User: What surface does this antibody Fv cover on the rhodanese domain of Saccharomyces cerevisiae ubiquitin carboxyl-terminal hydrolase 4?

Target: SQMEILLIDIRSRLEFNKSHIDTKNIICLEPISFKMSYSDHDLEKKSLITSPNSEIKMFQSRNLFKFIILYTDANEYNVKQQSVLLDILVNHSFEKPISDDFTKIFILESGFPGWLKSNYGSQV

Starting design: VH: QVQLQQWGAGLLKPSETLSLTCAVYGGSFSGYYWSWIRQPPGKGLEWIGEINHSGGALYNPSLKSRVTMSVDTSKNQFSLKVSSVTAADTAVYFCARADFYYHKMDVWGKGTTVTVSS VL: QSVLTQPPSASGTPGQRVSISCSGSSSNILLLNVWWYQQLPGTAPKLLIFGDTKRPSGVPDRFSGSKSGTSASLAISGLRSEDEADYYCAAADISLSALVFGTGTKVTVL

The predicted pose of the binder on its target:
């Protein structure tokens, strides 16, 4: 159904716009836009600063998805920031925290490069 | 160190309700999913479902119509009921803790053997 | 019928490498994480691998997990007699909204 999966692509907006996993519910959160040192209000606001309205609405509805899947690429900074975002989401550091009722957070560990190499990677 | 102790009736007749309880010692009840898994004799593992400290539960869809889970946070206990049992419900039933990160089931009970007479 | 399929058995001599496959689909292994569990006879399962490739504290590095597309693999290097056990993969499944265990593999040390 429409509320099964939310993918969060943790690469630059430029790279996301060039190519990303082809799925219905996907957003981009740029790695440079979030730090643990921001306040809860500033953190969510800044994380979405480059996002179009459709992605903002999707992110704000994140607790309605059964699965949130994070992915990035092989860039060391982006991988570090993926871990930071995971910590932020799980520790409820955003102003509207992820619900721990049924929303599960997973990481596609092989990232976008692994997706491209798979049997499904031609569909970007 | 976190330990899970489980108990319940081990011998049932067809159509009865299976009821099992698992108690959590030495650790936090909140911040985890509390799971039930079963294993019929000589067969593989089957995930039954999980429940959080607020009572939110997720069930295996093949069993969902007969399964109910509950929590008692004052006692750090969670429970499983399986209604209308048949011989197919004969299994060892395990409780387990799944953490919030990566859903690791890293702590397990010792198992309770349940036999449904034919 | 099985969502995650494993070979029913695998064997090796001490010191050898044994690999166990776990075949899934786009509704599970492709996008969601894989776990591996070891079950010694008469005991509860023990977690070996989570997050496709990660080992919990206390699990020796001769156990390794990998994933490619809709398939995952557990490798046991430097096989020991105490590794004789049943091994299960597991994954979340999007279509079922549930966790699923694989069919299981009995590893025999010759």

Advisor: It covers a hydrophobic patch formed by target strand residues I69 and F106 and helix residues W115 and Y120, along with charged groups such as D87, K104 and E109. Binder residues are marked VH or VL and numbered sequentially along each chain. All structures and outcomes here are computed predictions, not measurements.

User: Would VL L32M with VL N33G make the binder better?

Advisor: Probably not; it looks unchanged. VL M32 lies against target I69 and F106, as the leucine does. Glycine gives up VL N33's contact with target F106 and its hydrogen bond to the I107 backbone. The pose shifts and VH L58 meets target K104, which may compensate.

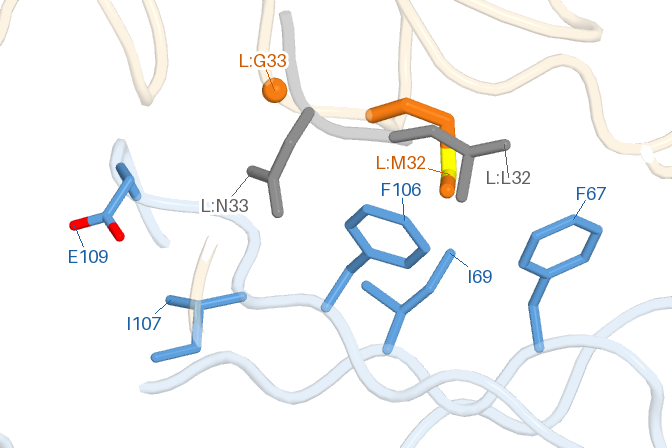
VL L32M and N33G near target I69, F106 and I107, with old side chains gray, new ones orange and target residues blue. Only one of the repeated predictions is pictured each time, with dashes for its possible hydrogen bonds; some don't hold up in repeat predictions, and the text doesn't count them.

User: Does the mutant with VH A57I and VL K54H lose affinity?

Advisor: No, predicted affinity is preserved, and the starting design stays. VH position 57 only grazes target F102 with either side chain. VL H54 trades a salt bridge to target E109 for a hydrogen bond and packing, apparently an even exchange.

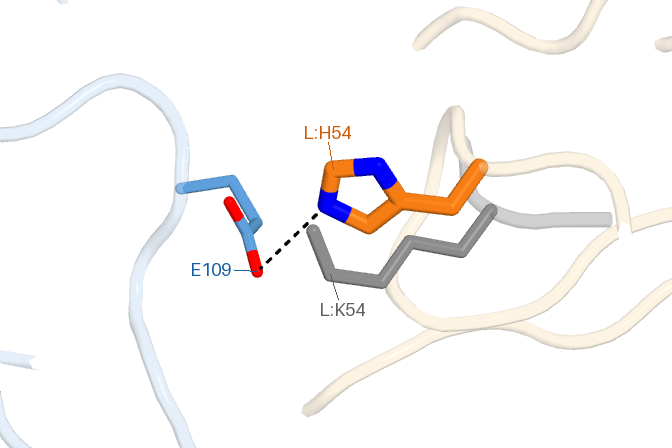
VL K54H beside target E109.

User: Rank VH F100K against the best design so far: which binds more strongly?

Advisor: The mutant is predicted to be stronger and is carried forward. In CDR-H3, the phenylalanine rests against target V90 and D100, while lysine keeps only V90. A positive charge may suit the neighbourhood of acidic D100, but no salt bridge appears in this model, so the contacts leave the gain unexplained.

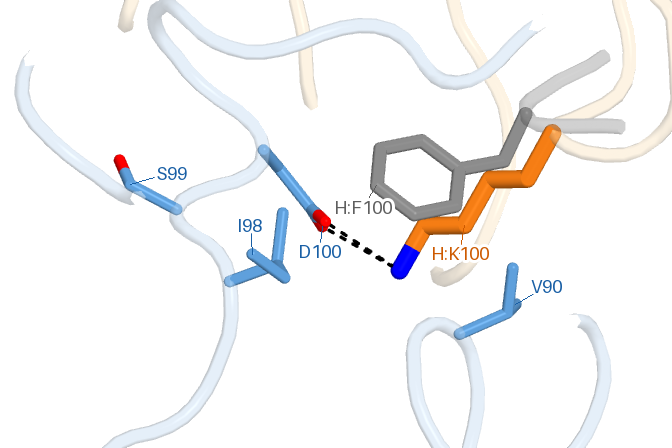
VH F100K near target V90 and D100.

User: Would VL N33R with VL D93F improve the binder?

Advisor: Probably not; it looks far worse, and both are dropped. Beforehand, VL N33 touches target F106 and bonds to the I107 backbone, while VL D93 skims target F67. The mutant cannot be placed reliably, so its contacts are unknown. Arginine may be too bulky there, or phenylalanine may disturb CDR-L3.

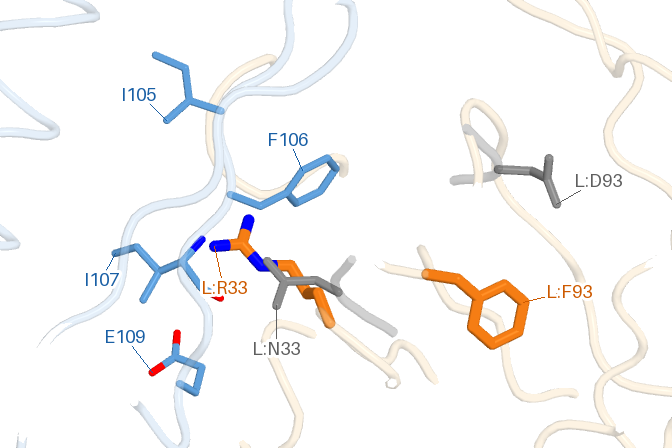
VL N33R and D93F with target I105, F106, I107 and E109.

User: Do VH E50D and VH H103W cost affinity?

Advisor: No, modelled affinity holds level, and neither is kept. The shorter VH D50 still forms the salt bridge to target K104. VH W103 retains histidine's contact with that lysine and extends to target F106, but VH Y101 loses a hydrogen bond to target N91, perhaps offsetting the added packing.

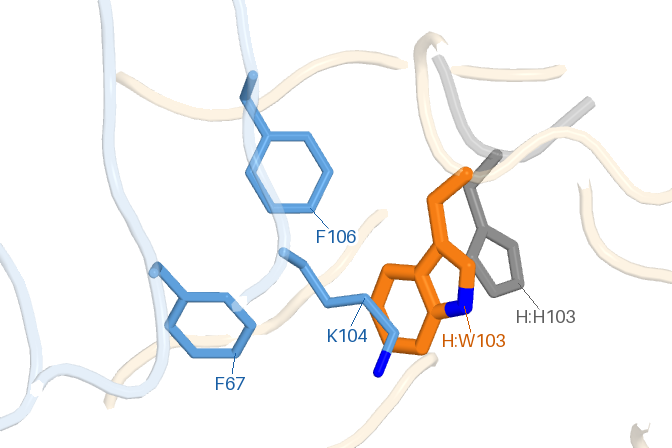
VH H103W near target F67, K104 and F106.

User: Which binds more strongly, the mutant with VL L30P and VL S95T or the best design so far?

Advisor: The best design so far is predicted to bind more strongly. In CDR-L1, VL L30 nestles against target W115 and Y120, whereas proline reaches only Y120. VL T95 adds just a glancing contact with target E4. Losing the tryptophan contact is a plausible cause, though the replacements are not tested separately.

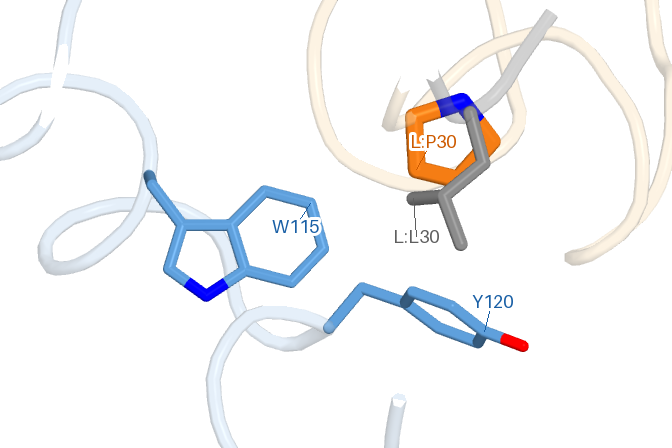
VL L30P beside target W115 and Y120.

User: Would VH K100I with VL L30G make a better binder?

Advisor: Probably not; it looks worse and is set aside. VH I100 still touches target V90, but VL G30 exchanges packing against target W115 and Y120 for a backbone hydrogen bond to N119. The binder shifts, and CDR-H3 loses hydrogen bonds to target N91 and E109 while gaining contacts at I105 and F106. The missing leucine is again a suspect.

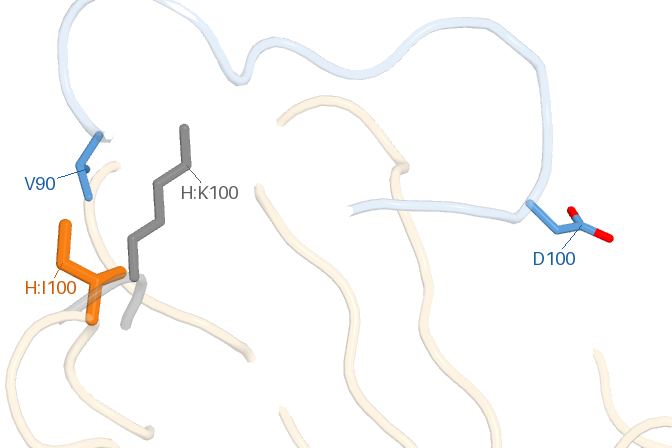
VH K100I near target V90 and D100.

User: Does the mutant with VH Y102F and VL S97P lose affinity?

Advisor: Yes, predicted affinity falls, so neither is kept. VH Y102 lies against target I107 and E109 and hydrogen-bonds to the latter; without the hydroxyl, the ring makes no lasting contact. VL P97 meets target F67 but cannot supply serine's hydrogen bond to K66. VL L31 also leaves target I69, and any of these losses could matter.

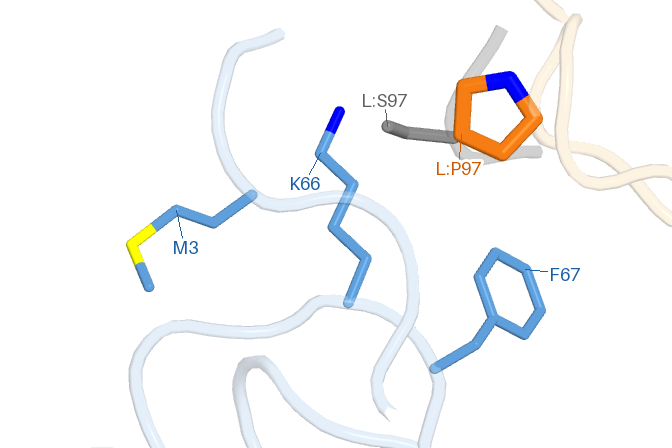
VL S97P near target K66 and F67.

User: How does VH G56A rank against the best design so far?

Advisor: They look equivalent in the predictions, so glycine stays. This CDR-H2 position goes from no stable contact to brushing target D101, and VH L58 picks up target F102. A methyl group at this edge seems to add little.

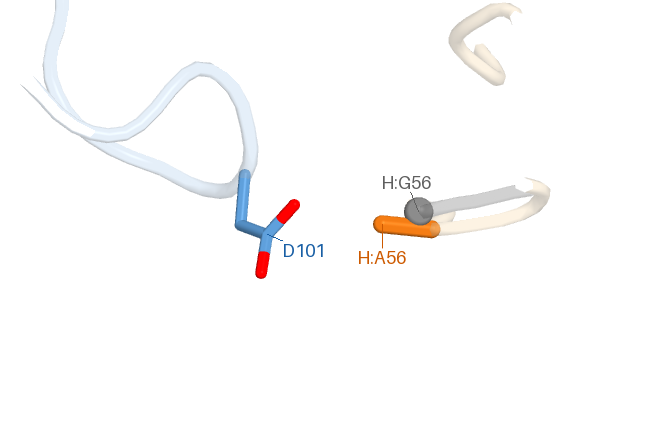
VH G56A beside target D101.

User: Would VH Y101K with VH H103Y make the binder better?

Advisor: Probably, yes, and both are carried forward. VH K101 keeps the contact with target L86, gives up V90, and replaces hydrogen bonds to D87 and N91 with a salt bridge to D87. Where histidine meets only target K104, VH Y103 stretches along K104, I105 and F106 and bonds to the I105 backbone. Charge pairing, broader packing or both may explain the gain. It comes despite VH Y102 losing its bond to target E109, suggesting that bond is dispensable.

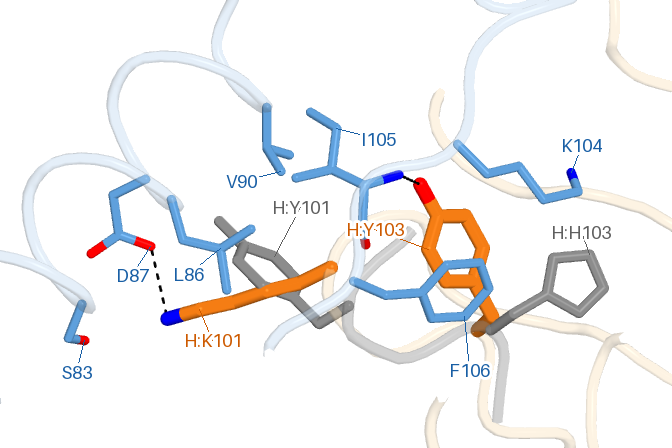
VH Y101K and H103Y with target L86, D87, K104, I105 and F106.

User: Is affinity lost with VL L30E and VL D52N?

Advisor: Yes, binding is predicted to weaken, and the pair is dropped. VL E30 leaves target W115 and Y120 and merely skirts L108 and S118. VL N52 turns a packing contact with target E109 into a hydrogen bond, and VH Y102 loses target L86. Every mutant replacing VL L30 so far fares worse, suggesting that the aromatic pair prefers a sizeable hydrophobic partner, although each carries a second replacement.

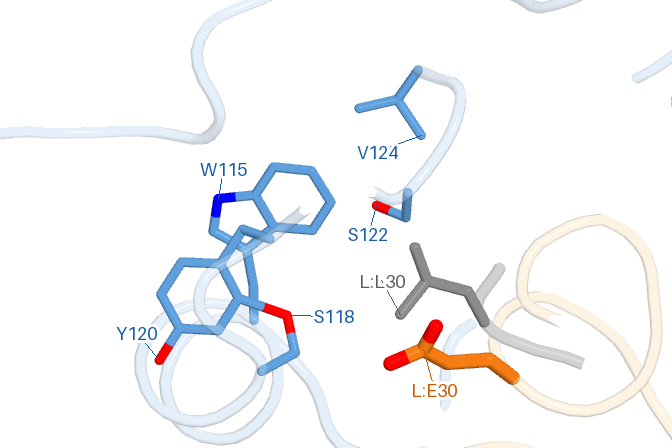
VL L30E near target W115, S118 and Y120.

User: Rank VH G56R with VL S97D against the best design so far: which is stronger?

Advisor: Neither; predicted binding is about equal, and the design stays as it is. VH R56 forms a salt bridge to target D101, which glycine hardly reaches, and leans on target F102. VL D97 converts the hydrogen bond to target K66 into a salt bridge. These pairs may only repay the cost of taking their charges out of water.

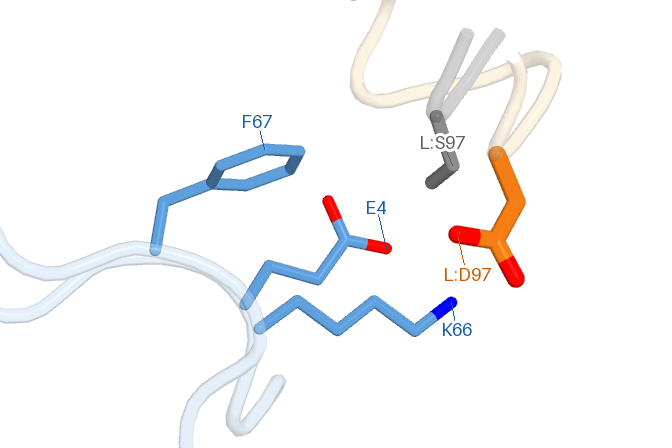
VL S97D near target E4, K66 and F67.

User: Would VH K100M with VL A92F improve the binder?

Advisor: Probably, yes; this becomes the best design so far. In CDR-L3, alanine touches only target F106, while VL F92 spans target F67, K104 and F106, plausibly filling spare room. VH K100, which by now forms a salt bridge to target D100, gives way to a methionine resting on target F94. VH Y103 loses its backbone hydrogen bond, and VL L32 moves from target F106 to F67. Added hydrophobic packing likely outweighs the losses, but neither replacement can be credited alone.

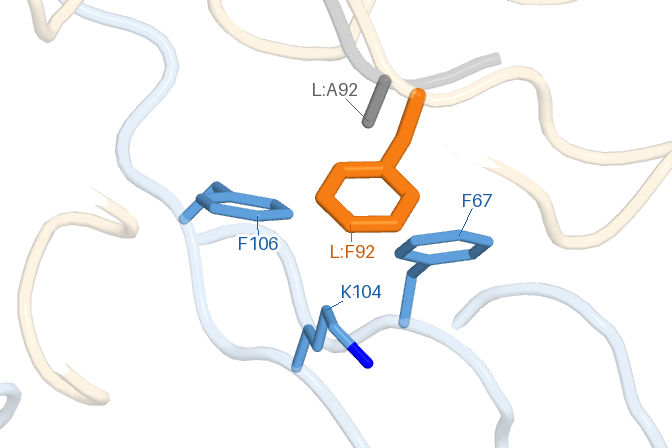
VL A92F with target F67, K104 and F106.

User: Does the mutant with VH Y32W and VH S54I lose affinity?

Advisor: No, computed affinity is about the same, and neither is adopted. VH W32 loses tyrosine's faint contact with target F94. VH I54 settles against target P97, where serine only brushes P97 and S99. Both positions seem peripheral.

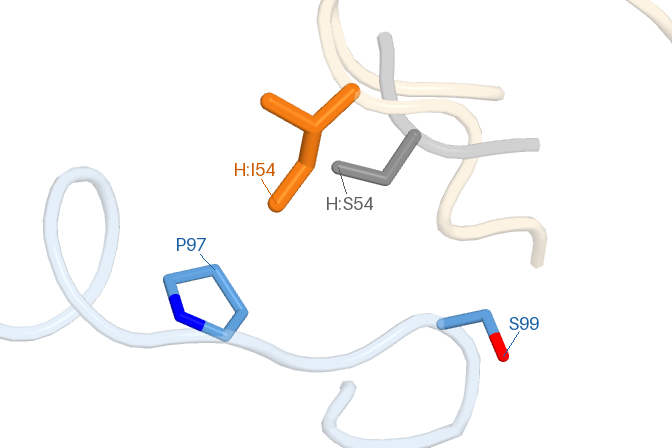
VH S54I beside target P97 and S99.

User: Which design comes out best overall?

Advisor: The one carrying VH F100M, Y101K and H103Y with VL A92F. It is predicted to bind far better than the start, with a confidently modelled interface.

Final design: VH: QVQLQQWGAGLLKPSETLSLTCAVYGGSFSGYYWSWIRQPPGKGLEWIGEINHSGGALYNPSLKSRVTMSVDTSKNQFSLKVSSVTAADTAVYFCARADMKYYKMDVWGKGTTVTVSS VL: QSVLTQPPSASGTPGQRVSISCSGSSSNILLLNVWWYQQLPGTAPKLLIFGDTKRPSGVPDRFSGSKSGTSASLAISGLRSEDEADYYCAAFDISLSALVFGTGTKVTVL

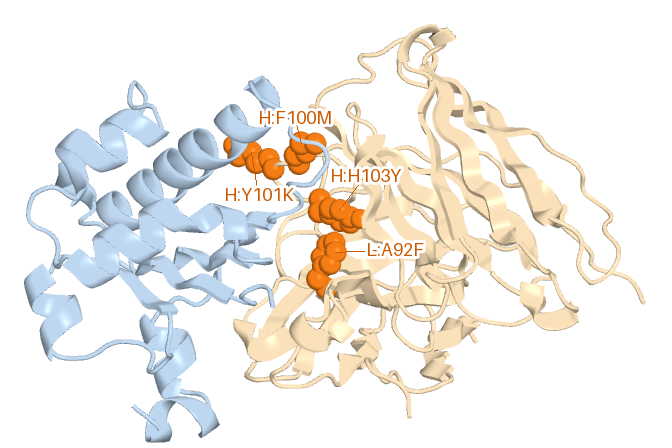
The final complex, with the target pale blue, the binder pale orange and side chains that differ from the start as orange spheres.

User: What does this target want from a binder?

Advisor: The predictions favor aromatic side chains at VL 92 and VH 103 over target K104 and F106, lysine at VH 101 facing target D87, and methionine at VH 100 against target F94. These arrive in pairs, so their individual shares are uncertain. They also favor keeping the CDR-L1 leucines on the hydrophobic patch, especially VL L30 against target W115 and Y120. An acid at VH 50 pairs with target K104, and polar side chains at VL 54 and VL 97 serve target E109 and K66, with some freedom of choice.

Judging from paired replacements, the predictions disfavor proline, glycine or glutamate at VL 30, VH Y102F with VL S97P, and above all VL N33R with D93F. Extra salt bridges or bulk at the rim bring no clear predicted gain.